Client: The starting design is a nanobody posed on the beta-lactamase-related domain-containing protein from Mycobacteriaceae, possibly one domain of it. Residues are numbered sequentially along each chain, not by an antibody scheme.
Target sequence: MPGDPTATVWASTFVPAKSPIPGYGQDGYSVAWVDTPDGRLQVLVLGPRPEPGTVGRVVEKTLGDIATVVFEGDPT
Starting nanobody: QVQLVESGGSLVQPGGSLRLSCAASGRTLYIHSMGWFRQAPGKEREFVAAIVWIFDRPNYADSAKGRFTLSRDNTKNTVYLQMNSLKPDDTAVYYCAASRSLSADLTADEVAYWGQGTQVTVSS
How does it sit?

Consultant: All three CDRs lie against the target's strands and nearby loops. In CDR1, the binder's R27 forms a salt bridge with target D38, L29 rests on E60, A67 and T68, Y30 covers L41, V58 and V69, and H32 hydrogen-bonds to the backbone of Q42. In CDR2, I54 and F55 fill a greasy area around target P20, I21, Y29, L63 and I66. In CDR3, R100 and L102 bond to Q42 through their backbones, while S101 meets W33 and Q42. These structures, and every verdict on binding that follows, are computed from models; nothing here has been measured.

Client: Trial 1 puts I54F + F55V + S101R on the starting design, which is the first reference. I54 touches target I21, L63, I66 and T68; F55 touches P20, I21 and Y29; S101 touches W33 and hydrogen-bonds to Q42. What happens?

Consultant: The triple mutant underperforms the reference in silico, so the starting design stays. The modelled pose shifts. F54 takes over P20, I21 and Y29 and adds L44, but V55 only grazes P20 and R101 only grazes Q42. A likely factor is V55, too small to replace the phenylalanine; the three mutations can't be separated.

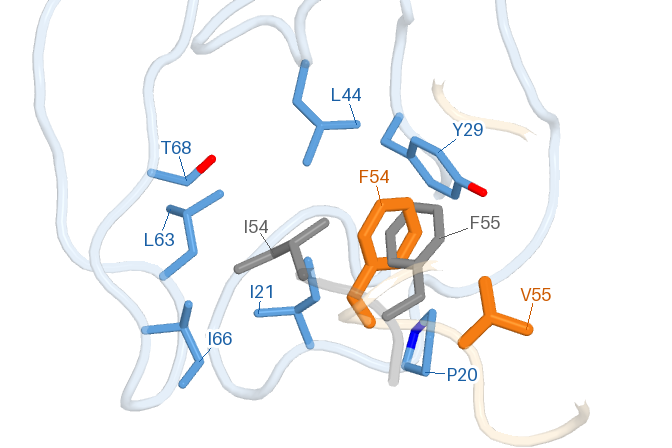
Close-up of I54F and F55V, with the old side chains in gray, the new ones in orange and target residues including P20, I21, Y29 and L44 in blue. Throughout, dashed lines are the polar contacts of just the one model drawn; a bond that most other predictions lack is treated as absent in the text.

Client: Trial 2 is H32F + R100W. H32 hydrogen-bonds to the backbone of target Q42. R100 does the same to the backbone of D38, lies on L41 and pairs backbone to backbone with Q42.

Consultant: Computed binding goes down sharply, and neither mutation is kept. F32 now rests on target V43 and V69, while W100 makes only glancing contact with D38, R40, L41 and Q42. The probable cost is polar: the hydrogen bonds at both positions disappear, and greasy contact doesn't make up for them.

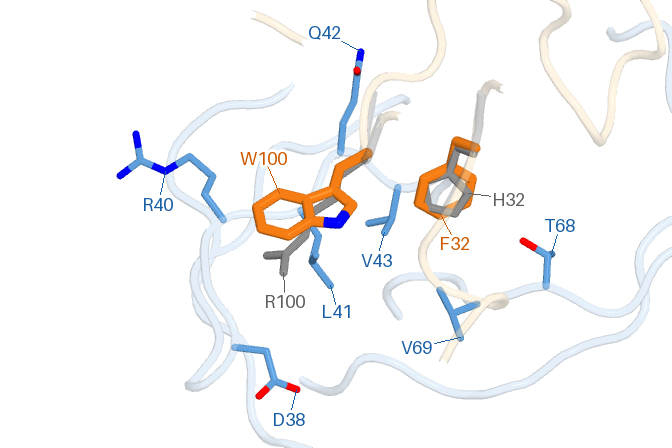
Close-up of H32F and R100W beside target residues D38, L41, Q42, V43 and V69.

Client: Trial 3 is Y30W + S101A, again on the starting design. Y30 covers target L41, V58 and V69, and S101 has its contact with W33 and its hydrogen bond to Q42.

Consultant: This pair outperforms the reference in silico and becomes the new one. W30 keeps all three of tyrosine's contacts and adds P5, T36 and D38. A101 holds on to W33 but gives up the bond to Q42. The larger aromatic surface of tryptophan plausibly outweighs that loss, though the pair alone can't prove it.

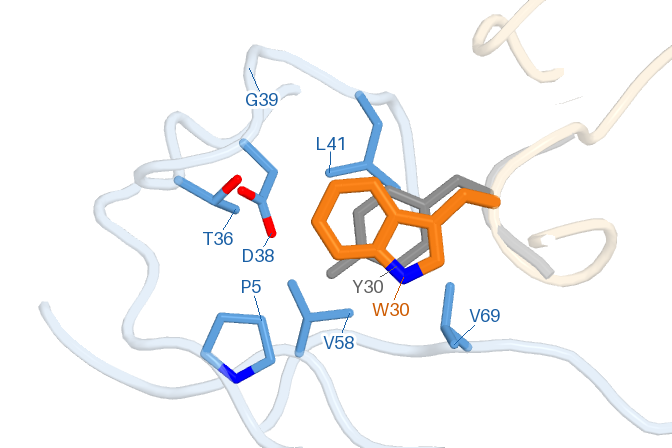
Close-up of Y30W with target residues P5, T36, D38, L41, V58 and V69.

Client: Trial 4 adds F55Y + R100P to that reference. F55 sits on target P20, I21 and Y29; R100 still has its bonds to D38 and Q42 and its contact with L41.

Consultant: The reference holds, because the double mutant falls far below it in computed binding. Y55 keeps only P20, and P100 keeps only L41. Proline has no charged or hydrogen-bonding side chain to stand in for arginine, which may explain much of the drop, but F55Y could share the blame.

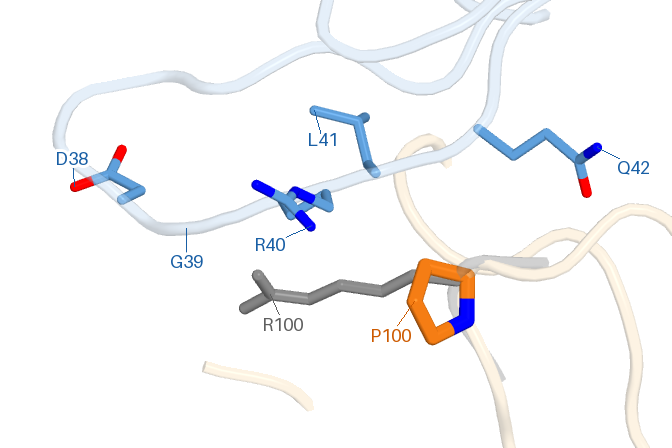
Close-up of R100P near target residues D38, L41 and Q42.

Client: Trial 5 is L29W + R100K. In the current reference L29 touches target E60 and A67, and R100 is unchanged.

Consultant: Computed binding goes down, so both mutations are dropped. W29 swings to the target's M1 and P2, and the neighboring W30 loses P5, T36 and D38. K100 barely reaches L41 and Q42, despite keeping the positive charge. One reading is that two bulky tryptophans side by side compete for room.

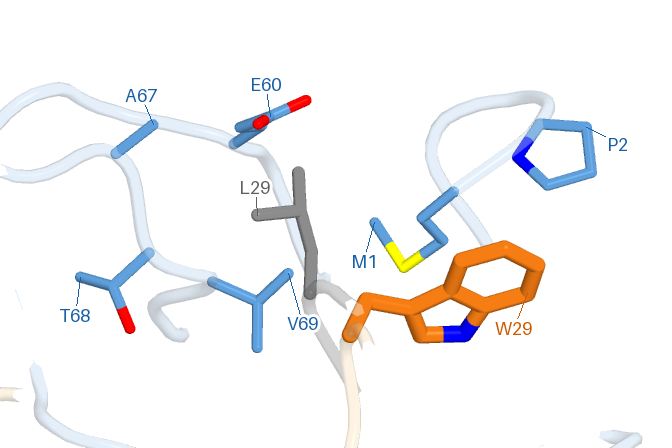
Close-up of L29W with target residues M1, P2, E60 and A67.

Client: Trial 6 is W30Y + S99A. W30 covers target P5, T36, D38, L41, V58 and V69, while S99 has no steady contact with the target.

Consultant: It underperforms in silico, and W30 stays in the reference. Y30 returns to L41, V58 and V69 alone, and L29 regains T68. A99 is as idle as S99 was, so the lost tryptophan surface is the likelier cause. This is the closest thing to a clean test of position 30, and it agrees with trial 3.

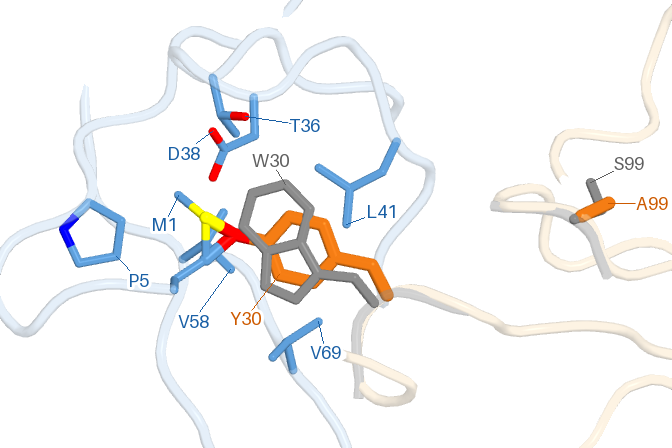
Close-up of W30Y and S99A with target residues P5, T36, D38, L41, V58 and V69.

Client: Trial 7 is L29R + F55W. L29 rests on target E60 and A67, and F55 on P20, I21 and Y29. The arginine would face an acid.

Consultant: It does find that acid: R29 forms a salt bridge with E60 and hydrogen-bonds to the backbone of A67. Even so, the pair ranks far below the reference in predicted binding and is set aside. W55 swaps Y29 for L44, and W30 loses V69. These modest losses don't explain so large a drop.

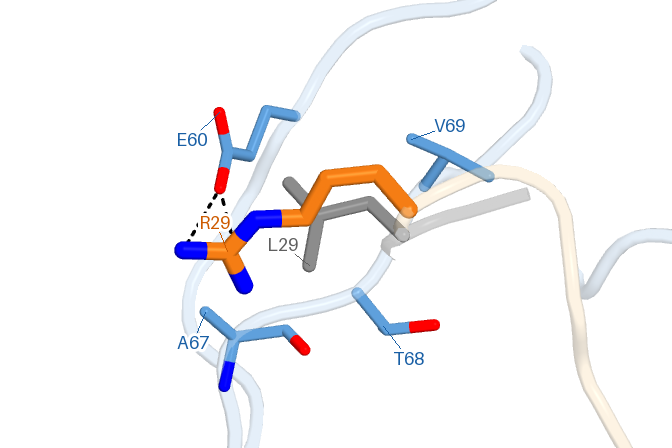
Close-up of L29R with target residues E60, A67, T68 and V69.

Client: Trial 8 is R27I + L29I. R27 has its salt bridge with target D38, and L29 its contacts with E60 and A67.

Consultant: A large fall in computed binding; the reference is unchanged. I27 touches nothing steadily, I29 moves to V69, and W30 loses T36 and D38. Isoleucine carries no charge to answer D38, which is the plainest explanation, although L29I came along with it.

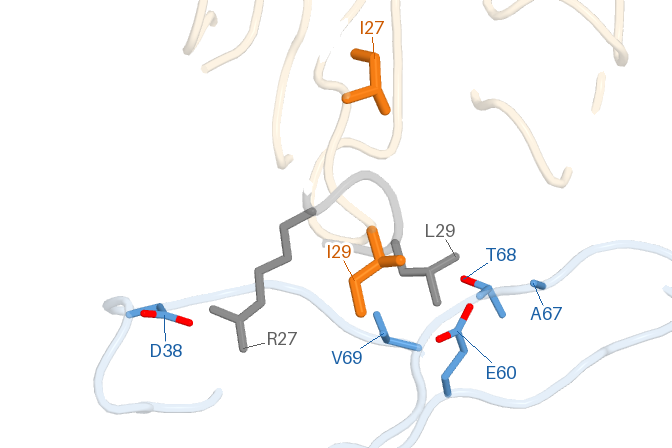
Close-up of R27I and L29I with target residues D38, E60, A67 and V69.

Client: Trial 9 is H32K + I54V + P58I. H32 bonds to the backbone of target Q42, I54 touches I21, L63, I66 and T68, and P58 touches nothing steadily.

Consultant: The triple mutant outperforms in silico, and all three mutations are carried forward. K32 hydrogen-bonds to T68 and to the backbone of V69. V54 gives up L63 but gains L44, and I58 remains without contact. Nearby, L29 adds V69, F55 adds L44 and the framework's R72 adds I66, while W30 loses P5, V58 and V69. Lysine's extra hydrogen bond may help, but the gain belongs to the set.

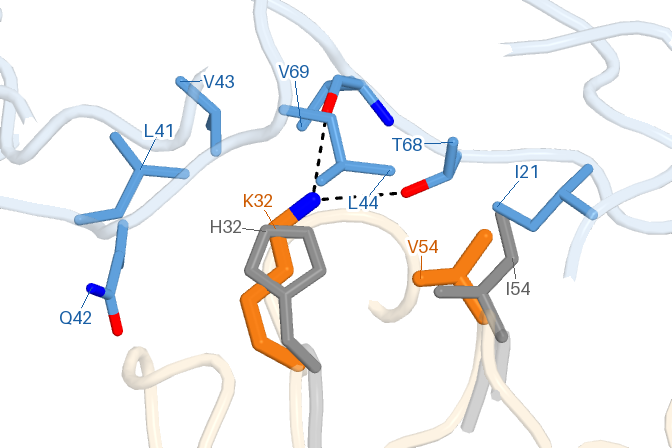
Close-up of H32K and I54V with target residues I21, Q42, L44, T68 and V69.

Client: Trial 10 is L29F + R100S + L102D. L29 now touches target E60, A67 and V69. R100 touches L41 and pairs with Q42, and L102 bonds to Q42 through its backbone and covers Q42, V43 and L44.

Consultant: Predicted binding collapses, and the reference stands. The model places none of the three new residues reliably, so there are no new contacts to interpret. An acid at 102, facing the hydrophobic V43 and L44, is a reasonable suspect, but the other two changes can't be cleared.

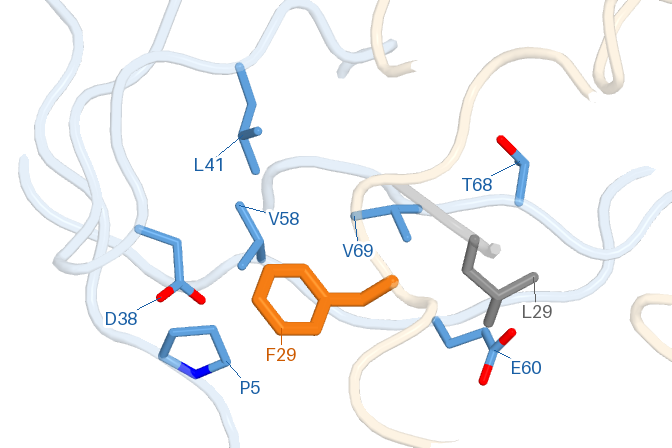
Close-up of L29F with target residues E60, T68 and V69.

Client: Trial 11 is W30V + R100N. W30 touches target T36, D38 and L41 in this reference, and R100 touches L41 and pairs with Q42.

Consultant: The double mutant underperforms by a wide margin in silico and isn't kept. V30 just brushes V69, and N100 just brushes Q42. K32 gains V43 and L102 gains V31, but A101 loses W33 and L102 loses V43. Both replacements are smaller than what they replace, which probably leaves the surface poorly covered.

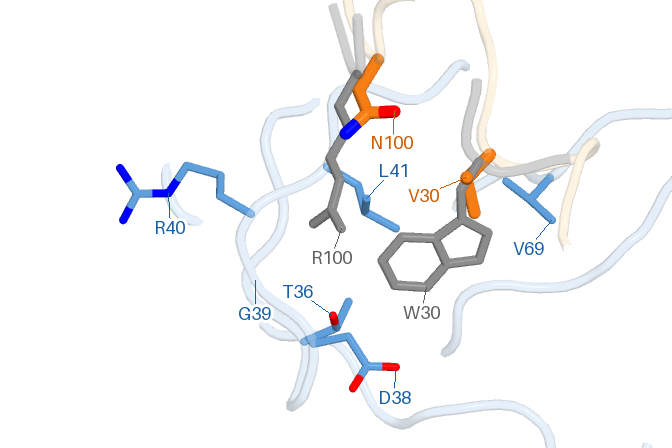
Close-up of W30V and R100N with target residues T36, D38, L41 and V69.

Client: Trial 12 is L29A + W53L + S99A. L29 touches target E60, A67 and V69, W53 only grazes I66, and S99 touches nothing steadily.

Consultant: Computed binding goes up, making this the new reference with all three mutations. A29 rests on E60 and T68 and pairs backbone to backbone with V69. L53 still grazes I66, and A99 stays idle. W30 regains P5, V58 and V69. The smaller side chain at 29 may give the tryptophan room, though the trial doesn't isolate it.

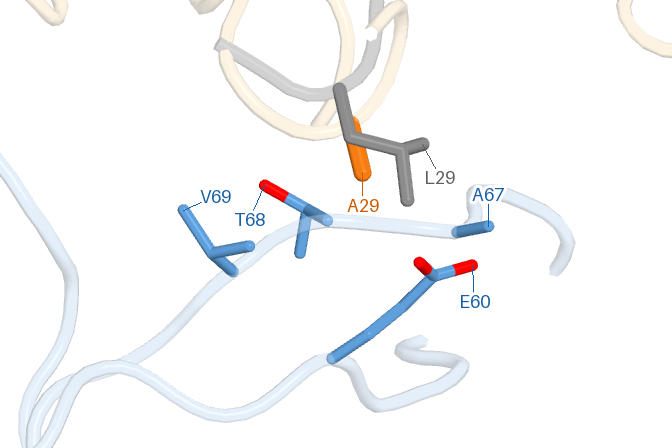
Close-up of L29A with target residues E60, A67, T68 and V69.

Client: Trial 13 is A29Y + K32R + F55P. A29 has the contacts just described, K32 bonds to target T68 and the backbone of V69, and F55 sits on P20, I21 and Y29.

Consultant: Far worse than the reference in predicted binding, so none of it is retained. Y29 touches M1 and V69 and loses the backbone pairing. R32 keeps T68 but trades the V69 backbone for that of Q42, and P55 keeps only P20. W30 again loses P5, V58 and V69, consistent with crowding from a large residue at 29.

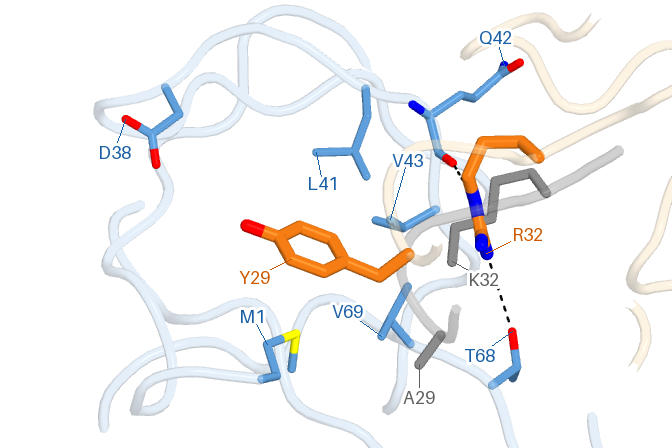
Close-up of A29Y and K32R with target residues M1, Q42, T68 and V69.

Client: Trial 14 is L53E + F55L. L53 grazes target I66, and F55 still covers P20, I21 and Y29.

Consultant: The pair underperforms in silico, and the reference remains. E53 grazes I66 just as leucine did. L55 keeps P20 and Y29, gains L44 and loses I21. Leucine has no aromatic ring to offer this patch, a plausible reason, but the new charge at 53 may also count.

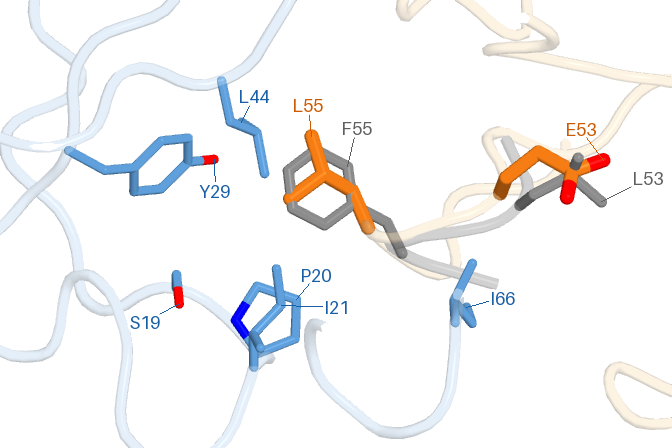
Close-up of L53E and F55L with target residues P20, I21, Y29, L44 and I66.

Client: Trial 15 is A29K + L102E. A29 rests on target E60 and T68 and pairs with V69; L102 has its backbone bond to Q42 and covers Q42, V43 and L44.

Consultant: Computed binding drops heavily, and both mutations are discarded. K29 looks good by itself, with a salt bridge to E60 and the V69 pairing intact. E102 keeps its backbone bond but loses V43 and L44, V54 loses L44, and A101 loses W33. A charged side chain suits that hydrophobic patch poorly, which probably outweighs the gain at 29.

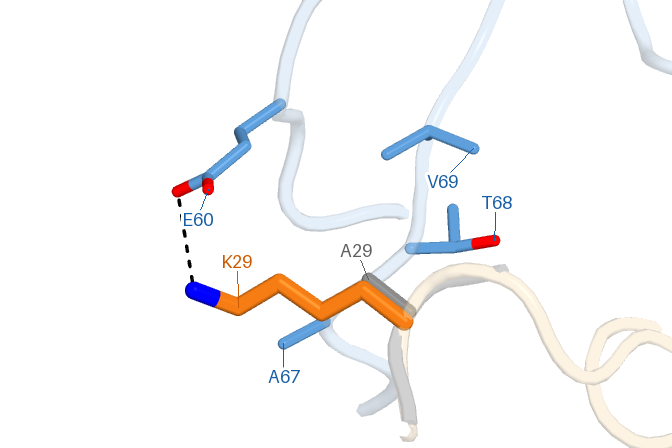
Close-up of A29K with target residues E60, A67, T68 and V69.

Client: Trial 16 is R27E + F55S + L102M. R27 holds its salt bridge with target D38, F55 covers P20, I21 and Y29, and L102 covers Q42, V43 and L44.

Consultant: Another steep fall in predicted binding, and the reference is unchanged. None of the three new residues is placed with confidence. Glutamate at 27 would set one negative charge against another at D38, a likely contributor, but the mutations can't be told apart.

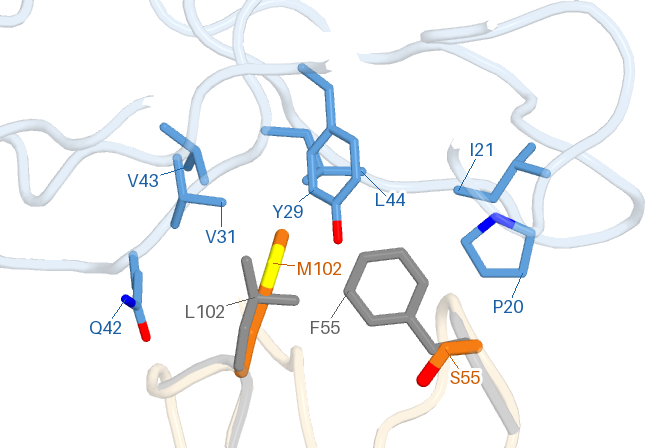
Close-up of F55S and L102M, laid onto the earlier design's pose, with target residues P20, I21, Y29, V43 and L44.

Client: Which design is best overall, and how does it compare with the start?

Consultant: The reference set in trial 12. It differs from the start by L29A + Y30W + H32K + W53L + I54V + P58I + S99A + S101A, and it outperforms the start by a large margin in silico. In its confident model, framework residues R72 and N74 also reach target D65, through a salt bridge and a hydrogen bond.
Final design: QVQLVESGGSLVQPGGSLRLSCAASGRTAWIKSMGWFRQAPGKEREFVAAIVLVFDRINYADSAKGRFTLSRDNTKNTVYLQMNSLKPDDTAVYYCAAARALSADLTADEVAYWGQGTQVTVSS

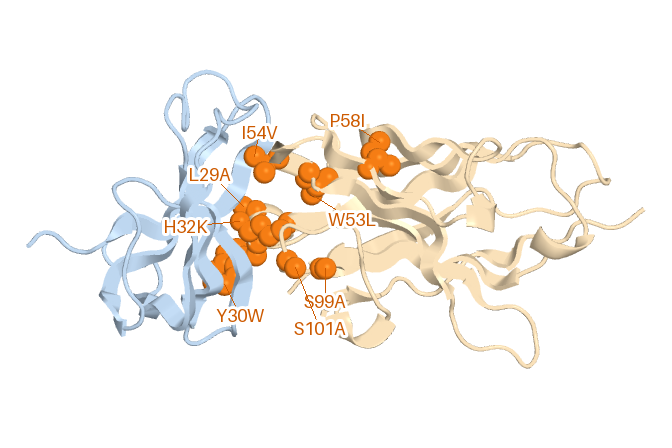
The whole final complex, with the target in pale blue, the binder in pale orange and the side chains that differ from the start as orange spheres.

Client: What does this target want from a binder?

Consultant: The predictions favor a broad aromatic at binder position 30, over target P5, L41, V58 and V69. Tryptophan there has the best support: it beats tyrosine in both directions, each time beside a second mutation.

Position 27 favors a positive charge facing D38; isoleucine and glutamate both came with large losses. Position 100 favors arginine, which combines a side-chain bond to the D38 backbone with pairing to Q42. Tryptophan, proline, lysine, serine and asparagine all accompanied declines.

Position 55 favors phenylalanine against P20, I21 and Y29, and position 102 favors leucine against V43 and L44. Every substitute at either site came with a decline, though always in company.

Position 29 seems to favor a small residue beside W30: alanine arrived with a gain, and larger side chains with losses, even when they reached E60. Lysine at 32, valine at 54 and alanine at 101 also arrived in improved sets, so their individual worth is unsettled. Positions 58 and 99 make no steady contact.

What to avoid, on these predictions, is acid at 27 or 102, bulk at 29, and trimming 30, 55 or 100. A new salt bridge is no guarantee either: both E60 bridges came in designs with much weaker computed binding.